User: The target is a bacterial ADP-ribosylation/crystallin J1 protein, possibly just one domain of it, and the binder is a nanobody.

Target sequence: MNTTNTKTLYRPVGQAELDLIAASTWRRFPPRLDWQPIFYPVLTEEYAIFIAKQWNTKDPNSGFVGYVLQFDIDADYVQQFPVQNVGGPESLELWVPAEELETFNDQIVGTIQVIYEFRS

Starting design: QVQLVESGGGLVQAGGSLRLSCAASGSYESFKVMGWYRQAPGKQRELVAAISIAGGTKYGDFVKGRFTISRGNAKNTVYLQMNSLSVEDTAVYYCAADYDNFNTDSFSYWGQGTQVTVSS

Structure prediction before any mutation:
Amino acid sequence: MNTTNTKTLYRPVGQAELDLIAASTWRRFPPRLDWQPIFYPVLTEEYAIFIAKQWNTKDPNSGFVGYVLQFDIDADYVQQFPVQNVGGPESLELWVPAEELETFNDQIVGTIQVIYEFRS
Amino acid sequence: QVQLVESGGGLVQAGGSLRLSCAASGSYESFKVMGWYRQAPGKQRELVAAISIAGGTKYGDFVKGRFTISRGNAKNTVYLQMNSLSVEDTAVYYCAADYDNFNTDSFSYWGQGTQVTVSS
């Protein structure tokens, strides 16, 4: 049986966010702060690597470490969020309103995986 | 190296207006949030305004509709239009920027600041 109704997304994170994801048994992204109205999952591995490697490793708020997470999500659900280009041709992401994040989490298929770790 | 450069500060009469500008250099990718903080002598640094890459804004309570933050056409550029200025608005104004890091309620990148002085 072909189950082709998922989309793979990525998220670069620092240590604090990773720890909360781990505490959720690798199933949920934590809620946004009050002044962070958007959650930004990333469409390309290259862009996630760029952010984790270039920004998170240099950021004290990230603990000077960057992780690239990979996860699958229901493809029909996620297509409501238009793709946004925020830099070069691989810098593609979705803009998910913070109030939609709990619903977004419910649509994740399987677990959230760490696929890269970068340290400065 | 990421550098934030403010401009547009100066001396203005009470009731007047100023427009502050900030541009980032050394960053290939767009910051997810940029904003303005201010600090008067002997006071704590306080949020003036922040704007997300998606266009959402937040203002400090003291702003009361007098200031407007906007994004420029150029990447990583923001403006602060300050109207109806009073002596209480005298401070060093700092541009700030961040990559969407979980648990940060502070910005990771800061400019050198630009002095705004409001005379009665």

How does this design sit on the target?

Model: Numbering runs sequentially along each chain, with no antibody scheme. The binder's CDR1 lies against target Tyr47, Phe50 and Trp55, and its Lys32 forms a salt bridge with target Glu93. CDR2 covers target Trp35, Tyr40 and Trp95. In CDR3, Asp100 pairs with target Arg11 and Arg32, while Asn101 hydrogen-bonds to target Gln36, Asp59 and Ser62. All structures and binding effects here are computed, and only experiments could confirm them.

User: What does D100S do?

Model: It is predicted to impair binding. Binder Asp100 bridges the target arginines and rests on target Tyr40. The variant has no reliable pose, but neutral serine cannot form salt bridges, a plausible reason for the loss.

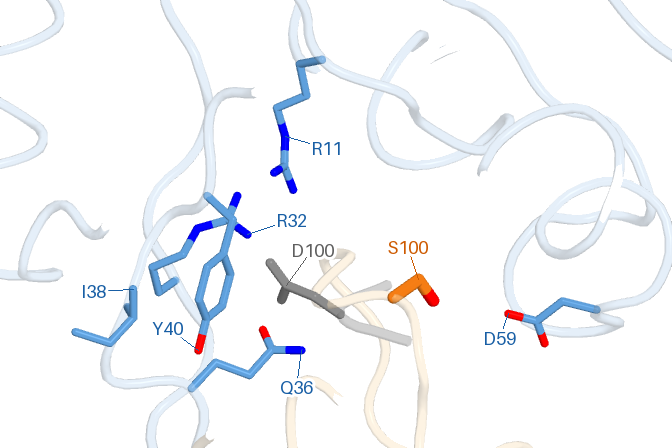
D100S, with the old side chain gray, the new one orange and target residues, including Arg11, Arg32 and Tyr40, blue. In every panel, a dashed line is a polar contact in that particular model; the description keeps to bonds found in a majority of the models.

User: What about G26A/Y28H/F107E?

Model: These too are predicted to impair binding. Binder Gly26 has no steady contact, while Tyr28 leans on target Phe50 and Phe107 on target Trp35. Lost aromatic packing may be responsible, though the variant cannot be placed with confidence.

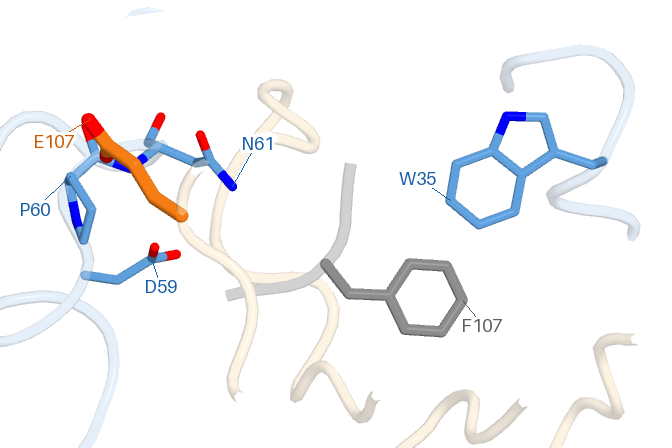
F107E laid onto the earlier design's pose, near target Trp35 and Asp59.

User: And E29F/D100S/N101H?

Model: Predicted binding is about the same, so the starting design stays. Binder Phe29 keeps glutamate's packing on target Tyr47 and Phe50 but not its hydrogen bond to Ser91. Binder Ser100 gives up the salt bridges and touches target Trp55, and His101 trades asparagine's bonds for a backbone bond to target Arg32. The pose shifts, which may be why D100S is tolerated here.

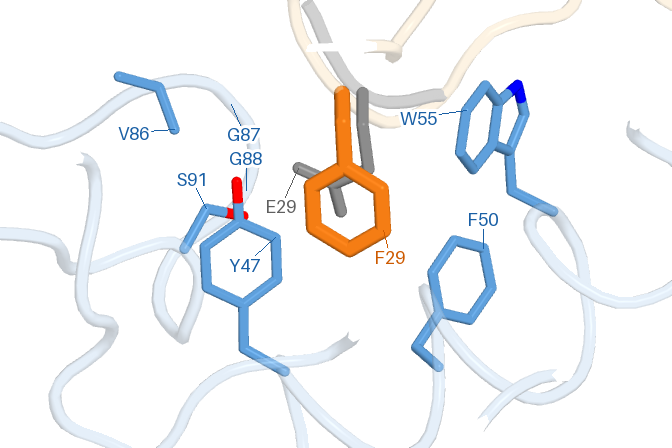
E29F beside target Tyr47, Phe50 and Ser91.

User: How does K32V/F107W fare?

Model: It is predicted to impair binding severely, and no dependable pose emerges. Binder Lys32 packs against target Tyr40, hydrogen-bonds to Tyr47 and pairs with Glu93. Valine can make neither polar contact, although the bulkier binder Trp107, where phenylalanine meets target Trp35, may share the blame.

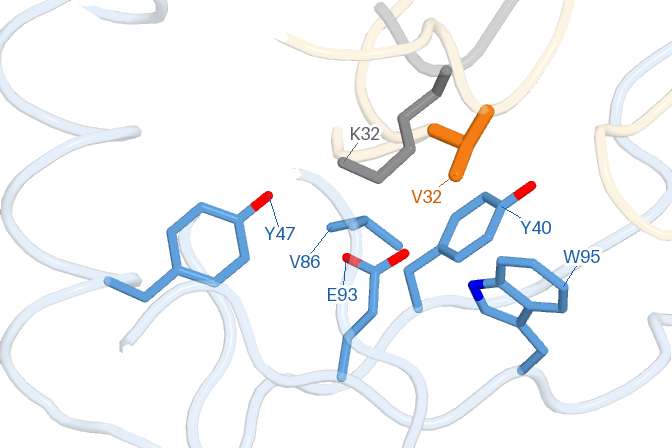
K32V among target Tyr40, Tyr47 and Glu93.

User: What happens with K32M/N101Y?

Model: This pair is predicted to impair binding greatly. Methionine lacks the charge that pairs binder Lys32 with target Glu93, and tyrosine may be too large to copy Asn101's bonds to target Asp59 and Ser62. Without a trustworthy pose, both explanations remain inferences.

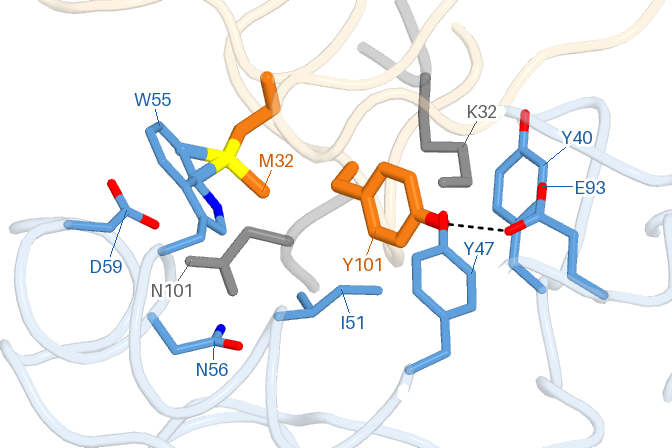
N101Y and K32M with target Tyr47, Asp59 and Glu93.

User: And S30F/Y99F?

Model: It is predicted to improve binding and becomes the best design so far. Binder Phe30 keeps serine's backbone hydrogen bond with target Val86 and adds packing against it. Binder Phe99 retains target Trp55 and also reaches Ile51. More nonpolar contact probably helps, but neither substitution can be credited alone.

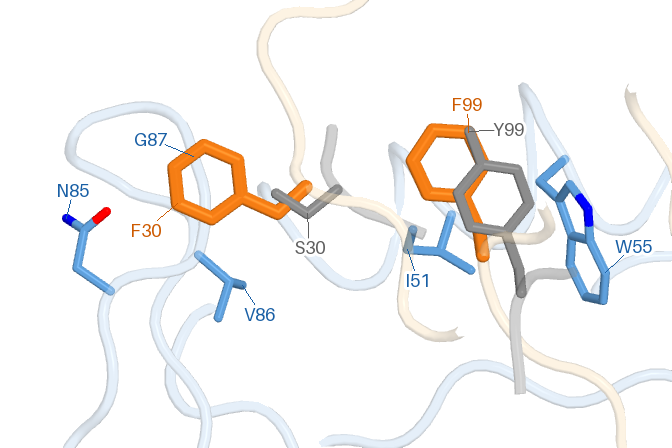
S30F and Y99F with target Ile51, Trp55 and Val86.

User: On that design, what does E29Y/V33F do?

Model: It leaves predicted binding essentially unchanged and is not kept. Binder Tyr29 still lies on target Tyr47 and Phe50, with its hydrogen bond moving from target Ser91 to Glu90. Binder Phe33 presses on target Trp35, which valine only grazes, and on Gln36. The added contacts bring no evident gain.

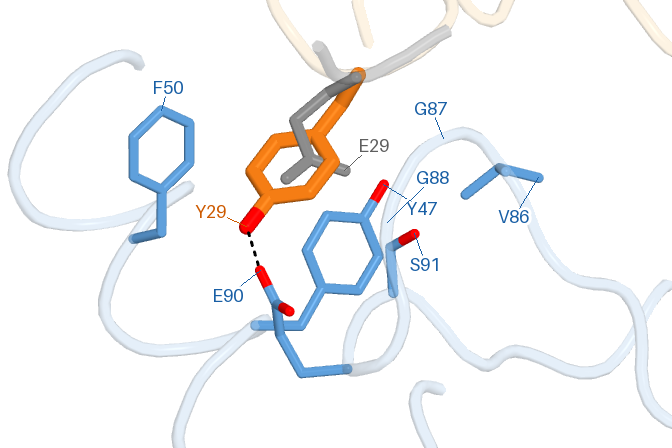
E29Y near target Tyr47, Phe50, Glu90 and Ser91.

User: How about E29F/D98G/T104P?

Model: Together they are predicted to impair binding. Binder Phe29 loses the hydrogen bond to target Ser91, Gly98 nearly lets go of target Trp55, and Pro104 exchanges threonine's bond to target Asn61 for packing on Leu33 and Trp35. The lost bonds, or proline's constraint on the loop, could be the cost.

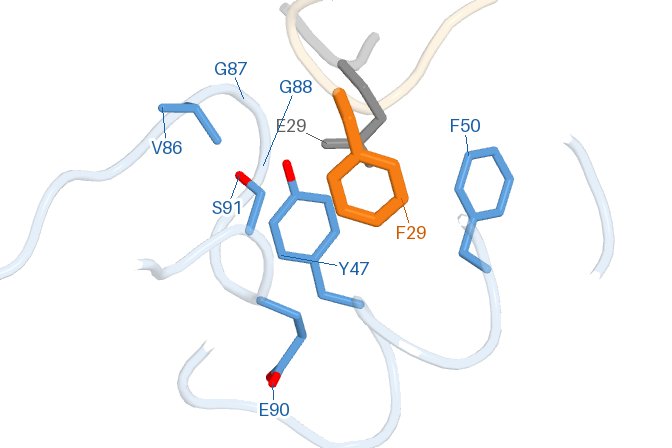
E29F with target Tyr47, Phe50 and Ser91.

User: What comes of F30D/Y109P?

Model: The variant is predicted to impair binding sharply, and its placement is uncertain. It removes the binder rings that lie on target Val86 and Trp55. Aspartate is a poor partner for a nonpolar valine, and proline may distort the end of CDR3.

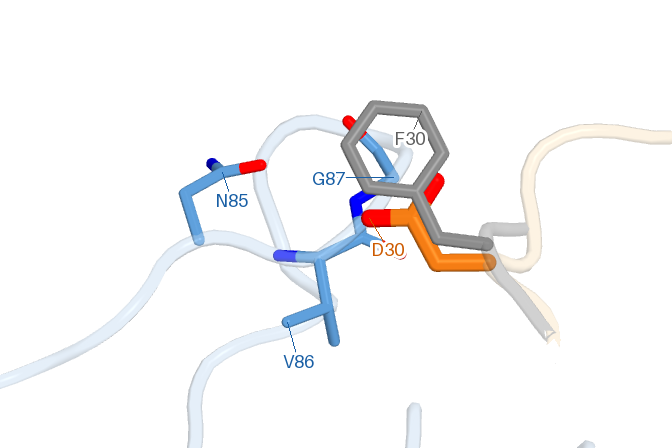
F30D laid onto the earlier design's pose, beside target Asn85, Val86 and Gly87.

User: And K58A/D100S/Y109R?

Model: These are predicted to impair binding heavily. Beforehand, binder Lys58 rests on target Trp35, Asp100 pairs with target Arg11, and Tyr109 lies on target Trp55. All those contacts are at risk, but there is no convincing pose to show which matters most.

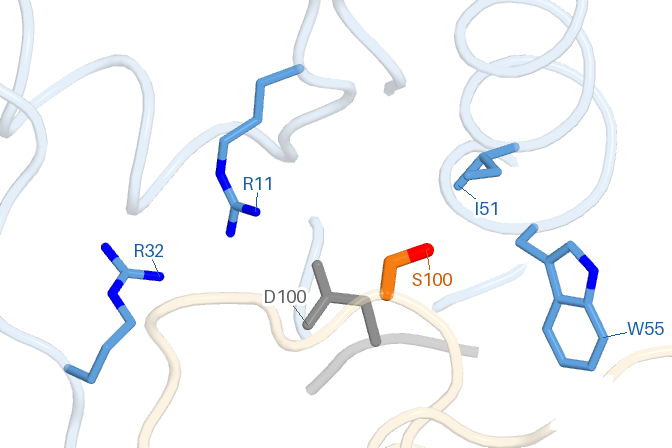
D100S with target Arg11, Arg32 and Trp55.

User: What does T104Y do?

Model: Predicted binding holds about level, and the substitution is left out. Binder Thr104 both touches and hydrogen-bonds to target Asn61, whereas tyrosine only touches it. That bond therefore looks dispensable.

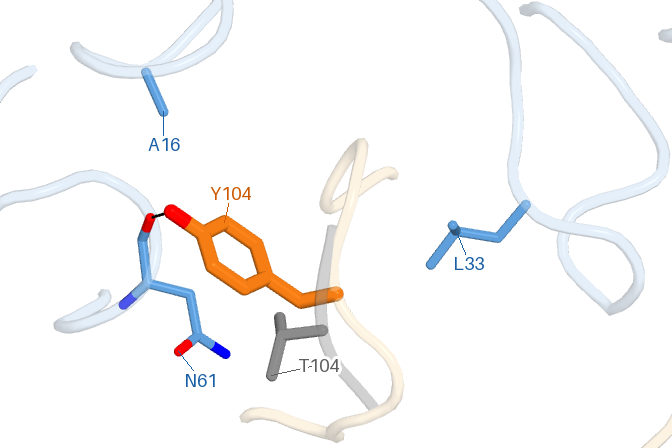
T104Y near target Ala16, Leu33 and Asn61.

User: What about A54G/D98G/F99Y?

Model: This combination is predicted to improve binding and is carried forward. Binder Gly54 replaces alanine's packing on target Ile38 and Trp95 with a backbone hydrogen bond to target Tyr40. Binder Gly98 only brushes target Trp55, where aspartate packs, and Tyr99 keeps phenylalanine's contacts with target Ile51 and Trp55. The glycines may let the loops settle better, but D98G also appears in a losing variant, so its own contribution is unclear.

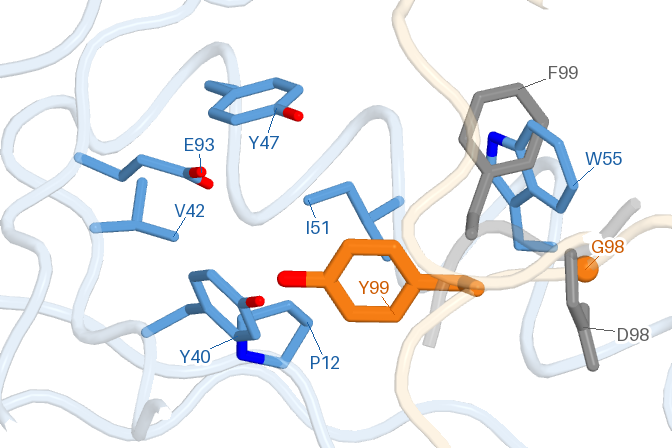
F99Y and D98G with target Pro12, Ile51 and Trp55.

User: How does S52N/T57V compare?

Model: It is predicted to impair binding. Binder Ser52 skims target Trp35 and Pro37, while asparagine bonds to the Trp35 backbone and packs against Pro37. Binder position 57 hardly reaches Trp35 either way. These contacts do not explain the loss.

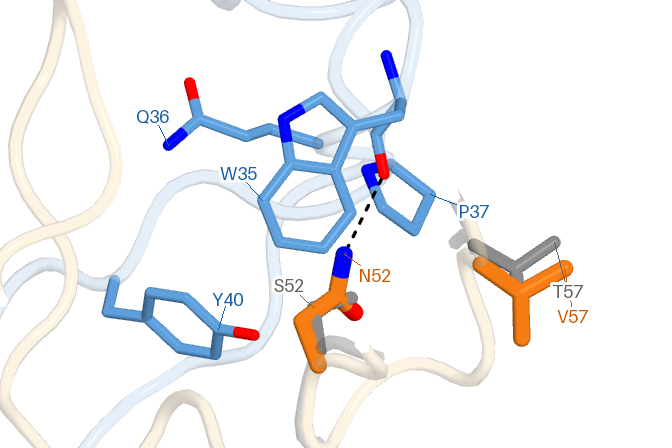
S52N and T57V beside target Trp35 and Pro37.

User: And S106D?

Model: This substitution is predicted to impair binding. Binder Ser106 lightly touches target Asp59 and Asn61, and aspartate sits more firmly against Asn61. Bringing a negative charge near target Asp59 may outweigh that contact.

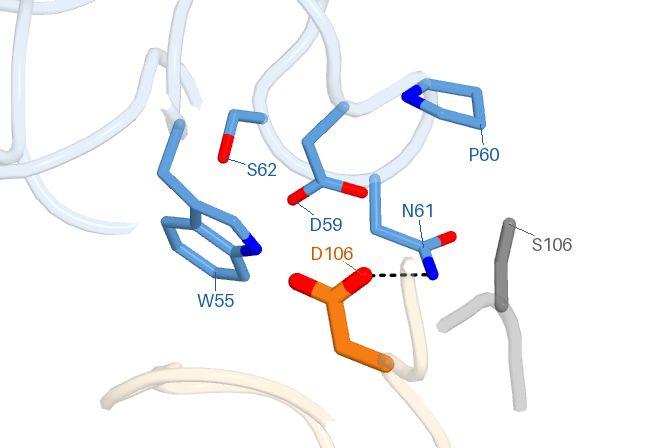
S106D near target Asp59 and Asn61.

User: What does F31A do?

Model: It is predicted to improve binding, giving a new best design so far. Binder Ala31 still contacts target Trp55, and neighboring Phe30 gains target Tyr47 and Phe50 while losing its backbone bond to target Val86. Binder Glu29 loses its packing on target Phe50 and its bond to Ser91. The smaller side chain seems to let CDR1 rearrange, seating Phe30 among the target's aromatic rings.

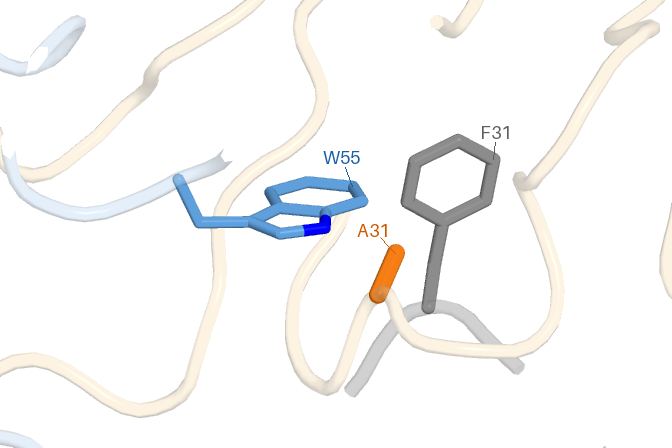
F31A beside target Trp55.

User: From there, what about K32D/S52D?

Model: The pair is predicted to impair binding. Binder Asp32 puts a like charge beside target Glu93 in place of a salt bridge, and binder Phe30 loses target Phe50, Ile51 and Trp55. Binder Asp52 keeps target Trp35 and adds a hydrogen bond to Tyr40, apparently too little to compensate.

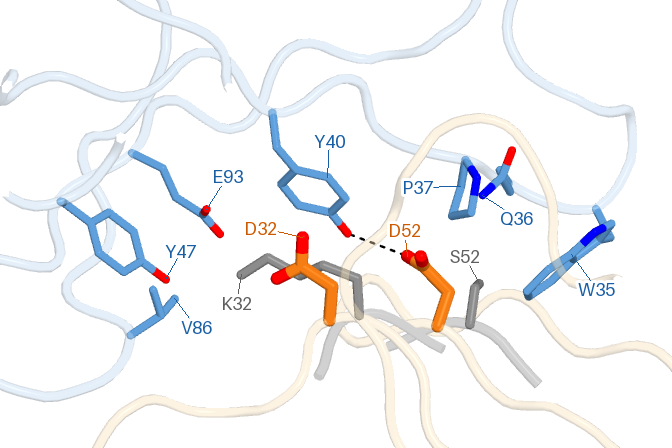
S52D and K32D with target Trp35, Tyr40 and Glu93.

User: And S108Q/Y109K?

Model: They are predicted to impair binding. Binder Gln108 swaps serine's bond to the target Trp55 backbone for one to target Asp59. Binder Lys109 keeps tyrosine's contacts with target Gln54 and Trp55 but loses target Lys58, perhaps through charge repulsion. Binder Asn101 also loses its bond to target Ser62.

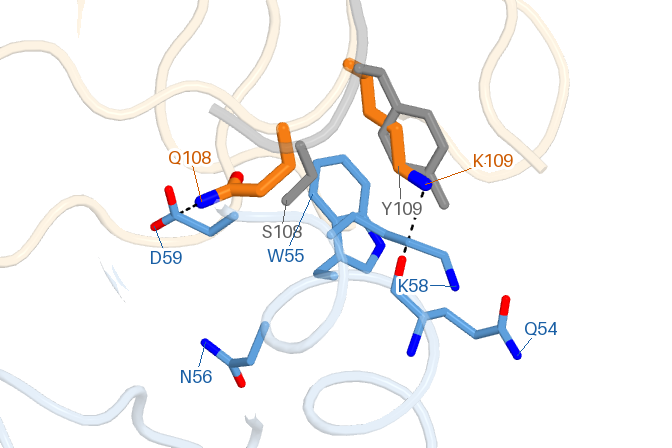
S108Q and Y109K with target Gln54, Trp55, Lys58 and Asp59.

User: What happens with F30R/K32R/N101R?

Model: This variant is predicted to impair binding strongly. Binder Arg30 stays against target Tyr47, Phe50, Ile51 and Trp55 and bonds to Ser91, but loses Val86 and Gly87. Binder Arg32 preserves the salt bridge to target Glu93, while Arg101 drops the bonds to target Asp59 and Ser62. Those missing bonds and a charge in a nonpolar patch are the likelier causes.

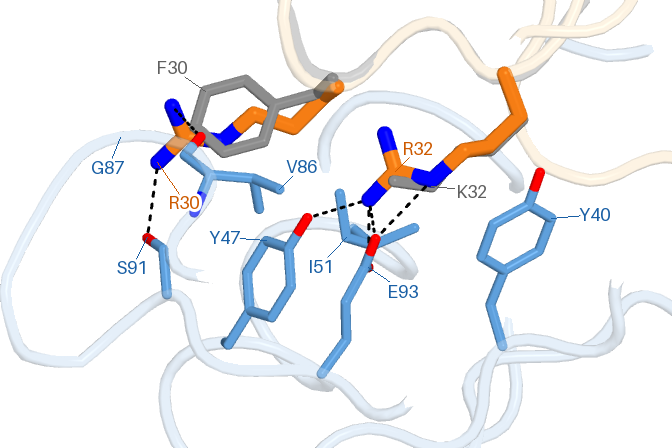
F30R and K32R among target Tyr47, Ile51, Ser91 and Glu93.

User: How about I51M/S108W?

Model: It is predicted to impair binding by a wide margin. Binder position 51 scarcely meets target Trp35 before or after. Binder Trp108 adds packing on target Asp59 but forfeits serine's bond to the target Trp55 backbone, and binder Ala97 loses Trp55. As with glutamine, a larger residue may fit poorly at 108, though neither variant isolates it.

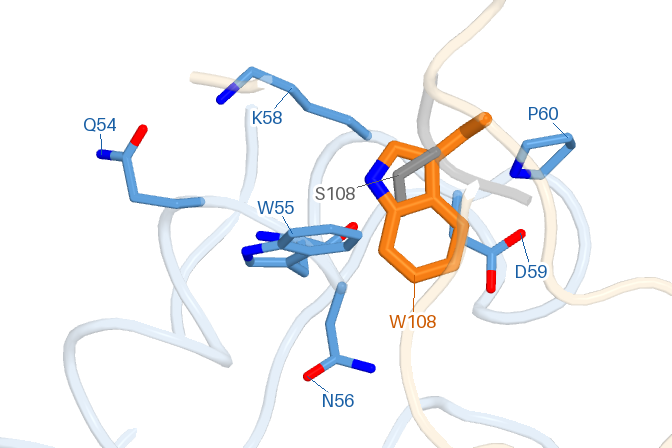
S108W near target Trp55, Lys58 and Asp59.

User: Which design comes out best overall?

Model: The one carrying S30F/F31A/A54G/D98G, which is predicted to improve binding greatly over the start. Confidence in its modelled interface is moderate.

Final design: QVQLVESGGGLVQAGGSLRLSCAASGSYEFAKVMGWYRQAPGKQRELVAAISIGGGTKYGDFVKGRFTISRGNAKNTVYLQMNSLSVEDTAVYYCAAGYDNFNTDSFSYWGQGTQVTVSS

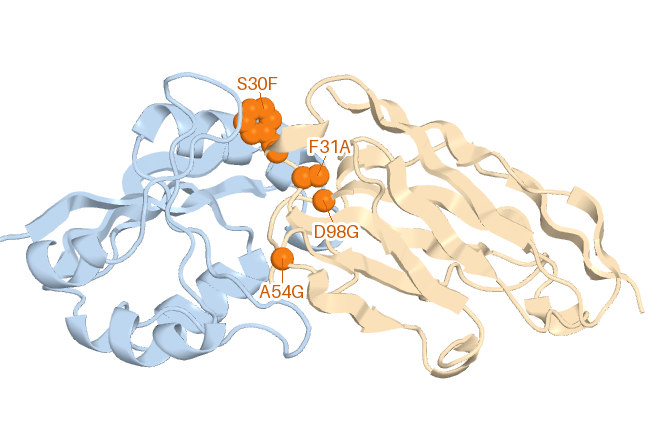
The final complex, with the target pale blue, the binder pale orange and side chains that differ from the start as orange spheres.

User: So what does this target want from a binder?

Model: The predictions favor an aromatic ring at binder position 30, against target Tyr47, Phe50, Ile51 and Trp55, with a small residue at 31. Binder Tyr99 and Tyr109 also cover target Trp55, Ile53 meets target Tyr40 and Trp95, and Phe102 meets target Leu20 and Pro30. Glycines at binder 54 and 98 are favored as part of a combination.

Around that packing, the predictions favor a positive charge at binder 32 for target Glu93, aspartate at 100 for target Arg11 and Arg32, asparagine at 101 for target Asp59 and Ser62, and serine at 108 for the target Trp55 backbone. They argue against aspartate at binder 106 and, on the less direct evidence of combined substitutions, against charge at 30, loss of the positive charge at 32, bulk at 108, and proline or basic residues at 109.